# Designing a nanobody against a DUF1801 domain-containing protein

The target is a DUF1801 domain-containing protein from Flavobacteriales: MHILHELILKIMPDAQLWFLDGKNNEGKIISNPNIGYGLLNLHYTGGKTKAFYQIGMSANTGGISLYIMGIKDKAYLAQTFARQLGKANVSGYCIHFKSLKDLNMTVLEEIIRFGSGPK

The starting nanobody, numbered sequentially along its chain, is: QVKLEESGGGLVQAGGSLRLSCAASERSLAKKPMAWFRQAPGAEREFVAVIQWYDGNTYYADSVKGRFTISRDNAKVTVYLQMNNLKREDTAVYFCAVAKYDFFNDDEDDYEYWGQGTQVTVSS

Modelled complex:
């Protein structure tokens, strides 16, 4: 977590930080805590919008999840990066891995740069 | 192609029990949160329960807490909903769903794959 946090801040030094405790408006825990970086607007059906982070991360018992928000083509992340990234599970908006040592760090940096920009 | 198939719905008398199942077609979904939502006639779809994969935590809507139990079989990529002490207000189409992300999972807008639904009808 610490090494990944510093890498994201190196790429996104002026990013807004989010510290989400995983609770809903009623105070119930509905997800793991997560740290977010940057700001974008998510657009939903019916014209609903939500301000949220561009990149997020969370720790869990299986490892670390890295979220790349705002992707228009949910096949893009896997098609573009999965074969080069190393030992990770790459899906539409999420990269899950056990250890940074399992990853190609150059490819991980490319993913973070992709997530920090327009998509 | 991702496919979610619910089963186990039906007609049951109030106070009875049903067990719903939902099988996912892709093993890649085994590590995603899975949830149940329901929609009564003329109502909006509402959250029922979710189970997190990595730490096994479960969350329930207040209306079903203590009566319903969500569980999963990670080897089969299957989620279950055990529904006990059913009430007339539990009558609905029940949908299985897989989350986009593993946070804030009681909002249906954060779910990307959905089953066709299975009818549960509770008669008095």

All structures and outcomes here are computational predictions, not measurements.

Step 1. Applied to the starting nanobody, K32N+Y54K+D102Q is predicted to be highly detrimental to binding. Initially, the binder's Lys32 (CDR1), Tyr54 (CDR2) and Asp102 (CDR3) hydrogen-bond to target Ser91, His96 and Tyr67, respectively. The variant cannot be placed reliably, perhaps because all three loops are disturbed together. The starting design remains the parent, the best design so far.

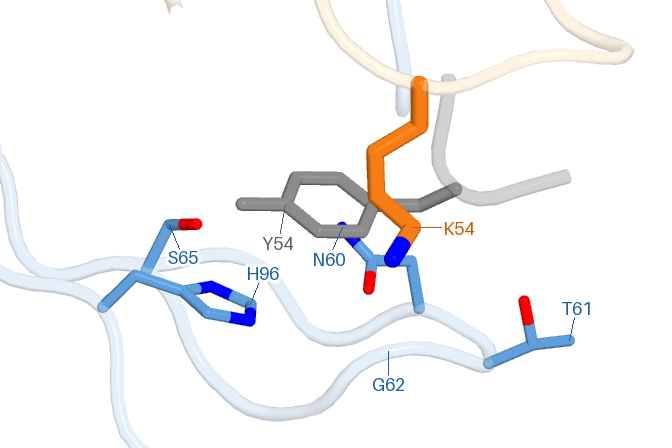
Y54K, with the old side chain gray, the new one orange, and target Asn60, Thr61, Gly62, Ser65 and His96 blue. These views use one predicted model apiece and draw its polar contacts as dashes; the text goes by what most predictions agree on, which may be fewer bonds.

Step 2. K32E+D109E+D110E is flagged for a large predicted affinity gain. The nanobody repositions, and its residue 32 trades target Ser91 for a salt bridge with Lys74. In CDR3, Glu109 keeps the bridge to target Lys48, while Glu110 retains a hydrogen bond to target Tyr44 and adds a bridge to Lys50. Glutamate's charge and reach plausibly suit these lysines. All three swaps carry forward.

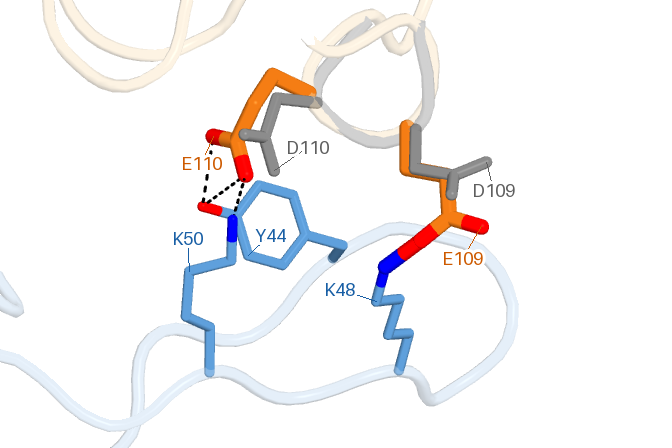
D110E and D109E beside target Tyr44, Lys48 and Lys50, with the old binder laid onto the new pose.

Step 3. Introduced into the parent, W53Q+Y101I+F103W is a predicted setback for binding. Binder Gln53 and Trp103 gain hydrogen bonds to target Ser91 and Tyr53, but the smaller Ile101 in CDR3 loses target Leu42 and Tyr44. The nanobody also moves, breaking its Glu32 salt bridge. These losses may outweigh the gains.

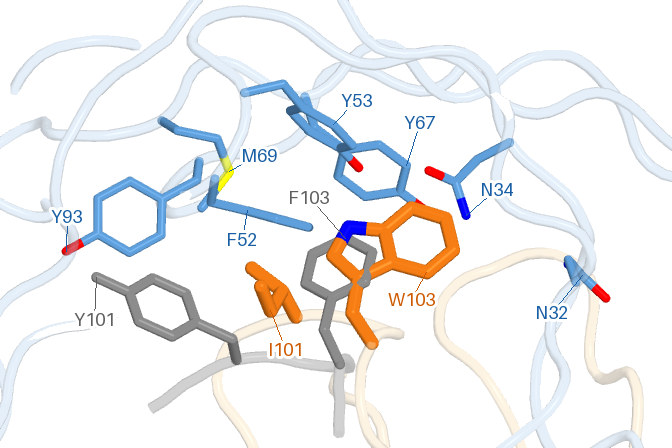
F103W and Y101I among target Phe52, Tyr53, Tyr67, Met69 and Tyr93.

Step 4. Predicted affinity after Y54F+Y59F stands below that of the parent. Both CDR2 rings lose a hydroxyl but stay engaged: Phe54 exchanges target Tyr93 for His96, and Phe59 adds target Asn32 to its contacts with Ile29, Ile30 and Ser31. The contacts do not clearly explain the decline.

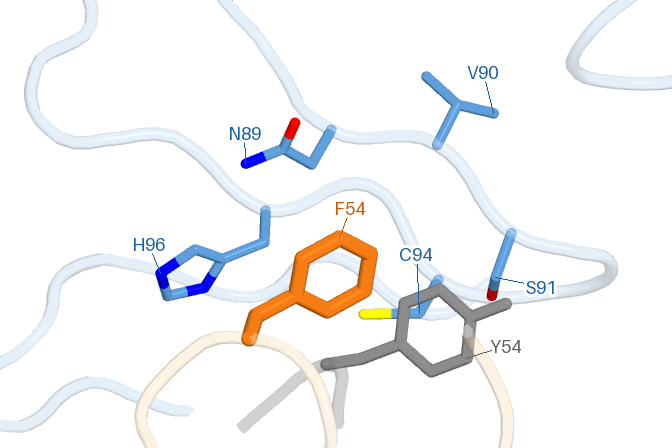
Y54F near target Ser91, Cys94 and His96, with the old binder laid onto the new pose.

Step 5. Relative to the parent, Y59H+F103H+F104E is expected to make a far poorer binder. In the parent, Tyr59 rests against target Ile29 and Ile30, Phe103 against target Phe52, Tyr67, Met69 and Tyr93, and Phe104 against target Lys50 and Phe52. No dependable complex emerges for the variant, suggesting that these largely hydrophobic surfaces disfavor so much added polarity.

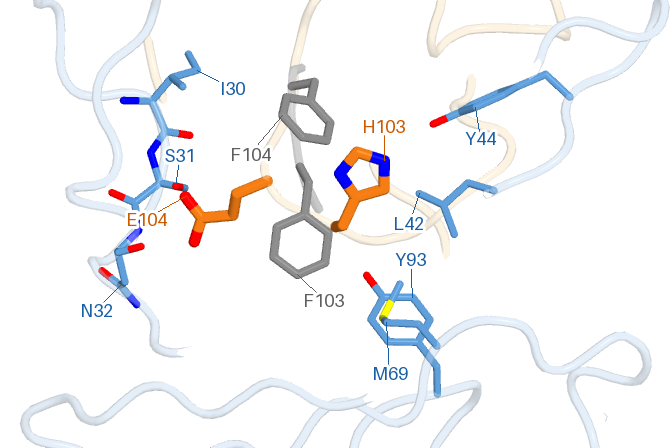
F103H and F104E laid onto the parent's pose, near target Ile30, Tyr44, Met69 and Tyr93.

Step 6. Applied to the parent, E32W+E110W+E112V is predicted to harm binding severely. The swaps remove the binder's carboxylates that pair with target Lys74 and Lys50 and, from CDR3 position 112, hydrogen-bond to target Thr45. The variant's placement is uncertain, but uncharged, hydrophobic side chains cannot replace salt bridges.

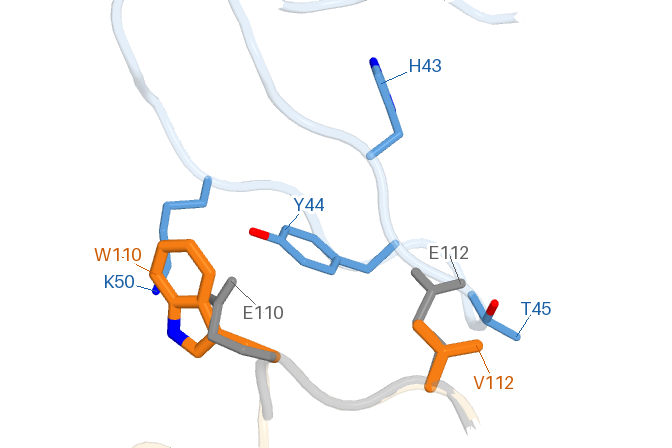
E110W and E112V laid onto the parent's pose, near target His43, Tyr44, Thr45 and Lys50.

Step 7. Q52L+W53Q is flagged for a large predicted affinity loss. In CDR2, Gln52 hydrogen-bonds to the backbone of target Ile30, which a leucine side chain cannot do, while Trp53 only grazes target Ser91. Neither replacement holds a consistent contact, and the nanobody shifts. The original pair may help seat the loop.

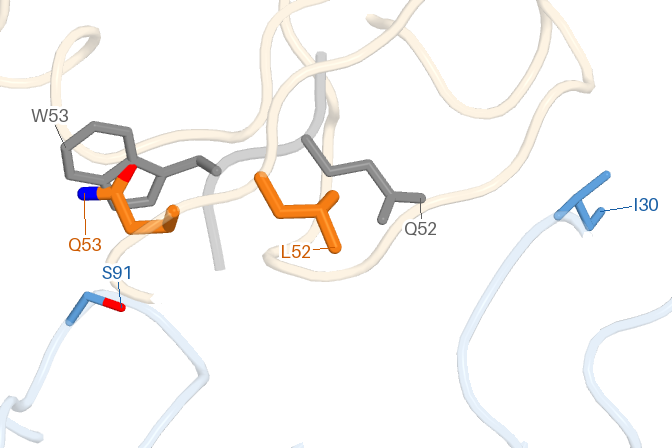
W53Q and Q52L with target Ile30 and Ser91.

Step 8. Introduced into the parent, Y59F+F103M is modelled as roughly neutral for binding. Binder Phe59 packs as in step 4, and the flexible, hydrophobic Met103 keeps target Phe52, Tyr67 and Met69 while losing Tyr93. This hints, without proving, that Y54F was the costlier swap in step 4. The parent is retained.

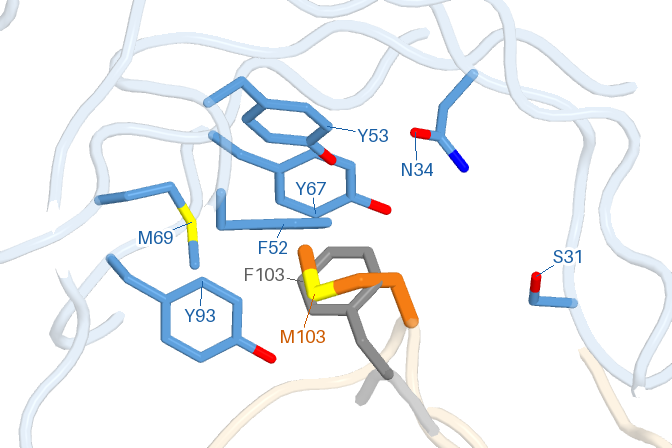
F103M among target Phe52, Tyr53, Tyr67, Met69 and Tyr93.

Step 9. Computed affinity after K100R+F104L stands above that of the parent. As the binder resettles, its CDR3 residue 100 gives up a hydrogen bond to target His43, lies against Tyr44, and bonds to Thr45 and, through its own backbone, Lys74. Binder Leu104 leaves target Lys50 and Phe52 and merely brushes Ile30 and Ser31. Neither swap is tested alone, and both carry forward.

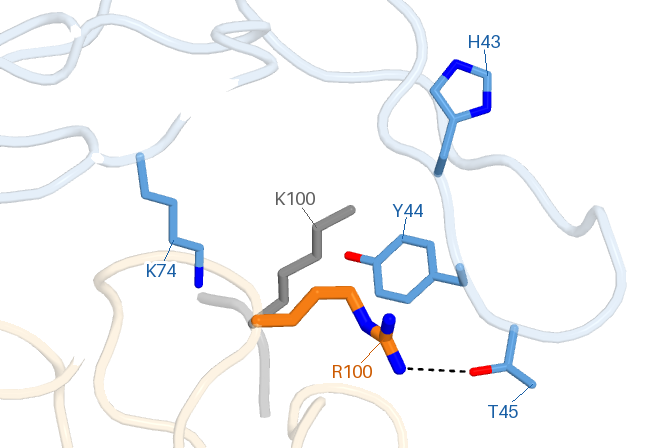
K100R beside target His43, Tyr44, Thr45 and Lys74.

Step 10. Relative to the new parent, D102G makes a better predicted binder. By now, binder Asp102 hydrogen-bonds to target Ser91 and the backbone of Gly92, Tyr93 and Cys94, whereas glycine hardly reaches the target. Contacts alone do not explain the gain. Glycine may relax CDR3 or avoid the cost of burying a charge. The swap is kept.

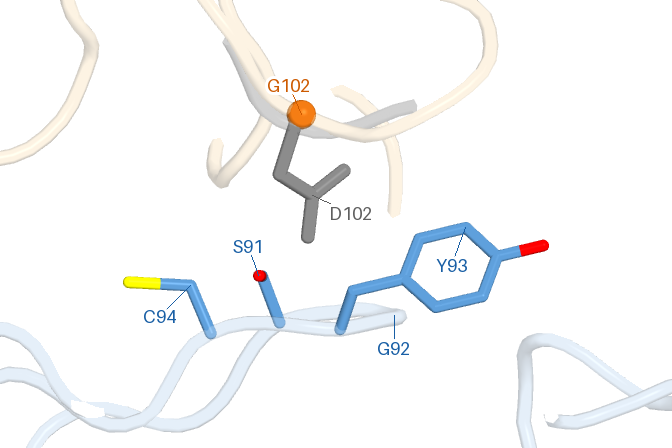
D102G beside target Ser91, Gly92, Tyr93 and Cys94.

Step 11. Applied to this parent, Y59N+R100Y+E109Y is predicted to be strongly detrimental. Binder Asn59 gains hydrogen bonds to the target backbone at Ile29 and Ile30, and binder Tyr100 preserves arginine's contacts. Binder Tyr109, however, forfeits the salt bridges to target Lys48 and Lys50, a plausible cost that these combined swaps cannot isolate.

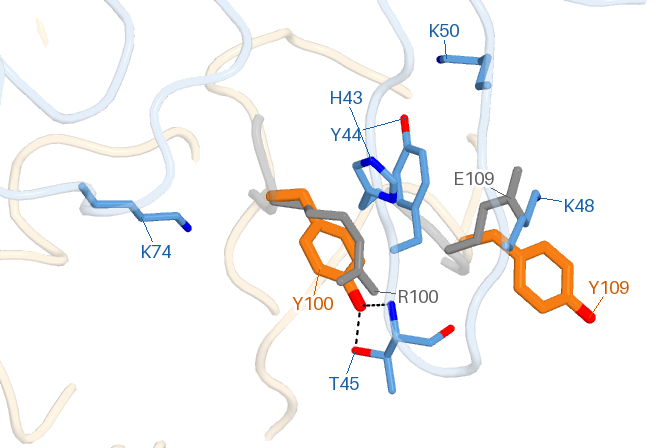
R100Y and E109Y near target Tyr44, Thr45, Lys48, Lys50 and Lys74.

Step 12. Y54F+L104K is flagged for a steep drop in predicted affinity. Binder Phe54 still lies against target Cys94 and His96 but lacks tyrosine's hydrogen bonds to Ser65 and Tyr67. Binder Lys104 only skims target Ile30. Together with step 4, this suggests that the hydroxyl matters, although the added charge may contribute.

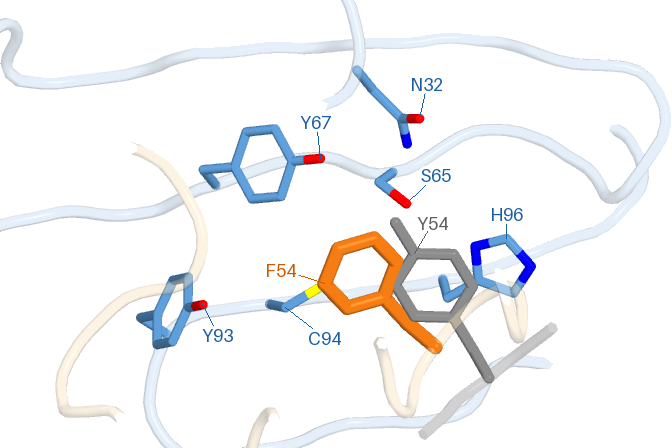
Y54F among target Ser65, Tyr67, Cys94 and His96.

Step 13. Introduced alone, Y59K is a major predicted setback. Binder Lys59 still contacts target Ile30 and adds a hydrogen bond to the Ile29 backbone. Elsewhere, binder Trp53 and Tyr54 lose target Cys94, and binder Glu109 loses its bridge to target Lys50. A neutral ring probably seats CDR2 better than a flexible, charged chain.

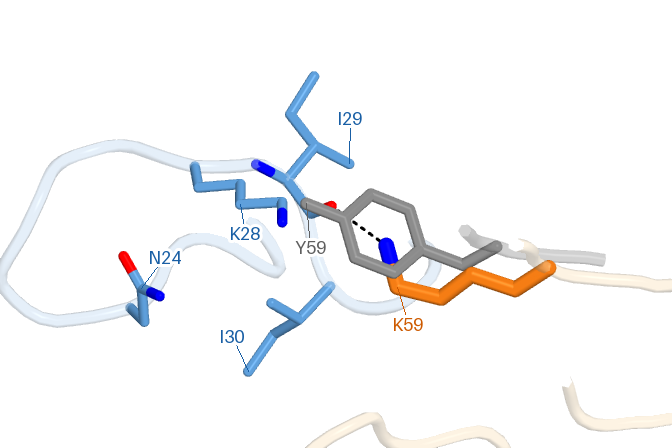
Y59K near target Asn24, Lys28, Ile29 and Ile30.

Step 14. Modelled affinity after N105L+E109D stands far below that of the parent. CDR3 position 105 makes only glancing contact with target Ile30 either way. Binder Asp109 keeps target Lys48 but loses Lys50 and Tyr44, so side-chain length may matter as well as charge.

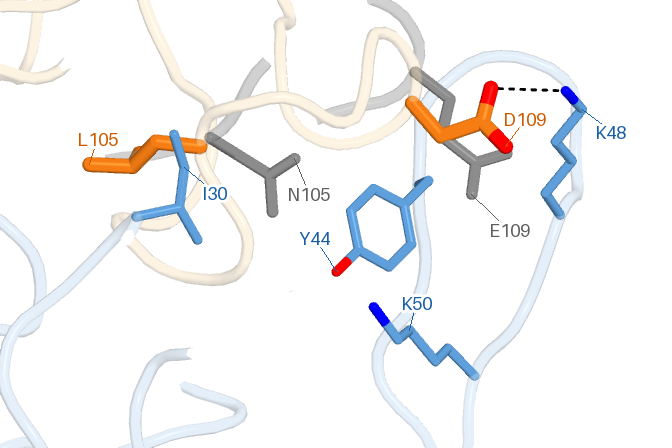
E109D and N105L with target Ile30, Tyr44, Lys48 and Lys50.

Step 15. Relative to the parent, Y101V is expected to make a much poorer binder. Binder Tyr101 spans target Leu42, Tyr44, Met69 and Tyr93 and hydrogen-bonds to the His43 backbone. Valine keeps only Met69 and Tyr93. Like isoleucine in step 3, it appears too small to cover this surface.

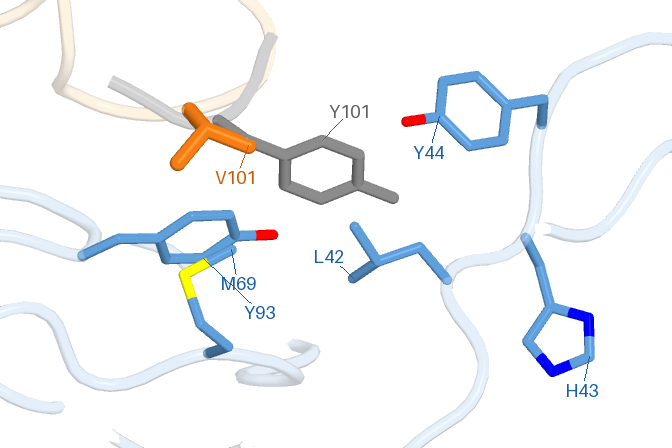
Y101V among target Leu42, His43, Tyr44, Met69 and Tyr93.

The best design is that of step 10, which carries K32E+K100R+D102G+F104L+D109E+D110E and is predicted to bind far better than the start: QVKLEESGGGLVQAGGSLRLSCAASERSLAKEPMAWFRQAPGAEREFVAVIQWYDGNTYYADSVKGRFTISRDNAKVTVYLQMNNLKREDTAVYFCAVARYGFLNDDEEEYEYWGQGTQVTVSS

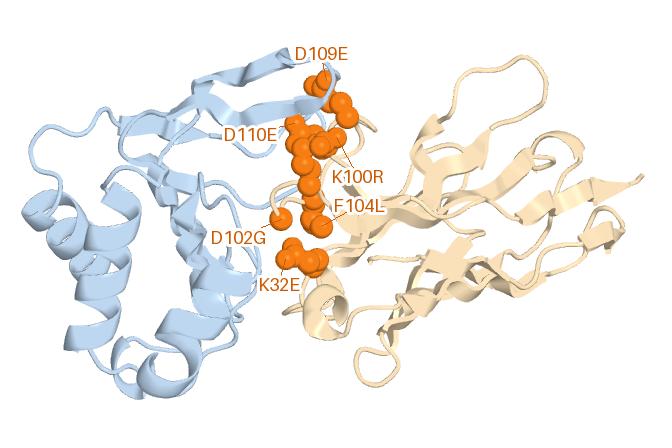
The final complex, with the target pale blue, the binder pale orange and side chains that differ from the start as orange spheres.

Against this target, the predictions favor aromatic packing supported by acidic side chains. In the binder's CDR3, they favor tyrosine at 101 and a hydrophobic residue at 103 against target Phe52, Tyr67 and Met69; phenylalanine serves, and methionine appears tolerated. Glycine is preferred to aspartate at 102, and Arg100 with Leu104 is favored as a pair. In CDR2, the favored pattern keeps Gln52 and Trp53, tyrosine at 54, and a ring at 59 against target Ile30. Binder glutamates at 109 and 110 engage the target's Tyr44, Lys48 and Lys50 patch, Glu112 pairs with target Lys74, and Glu32 ends up bonded to the backbone of target Gly92.

The predictions argue most directly against shrinking binder position 101 or putting lysine at 59. Combined swaps also warn against shortening or neutralizing the glutamates, removing the hydroxyl at 54, and making the hydrophobic contacts polar.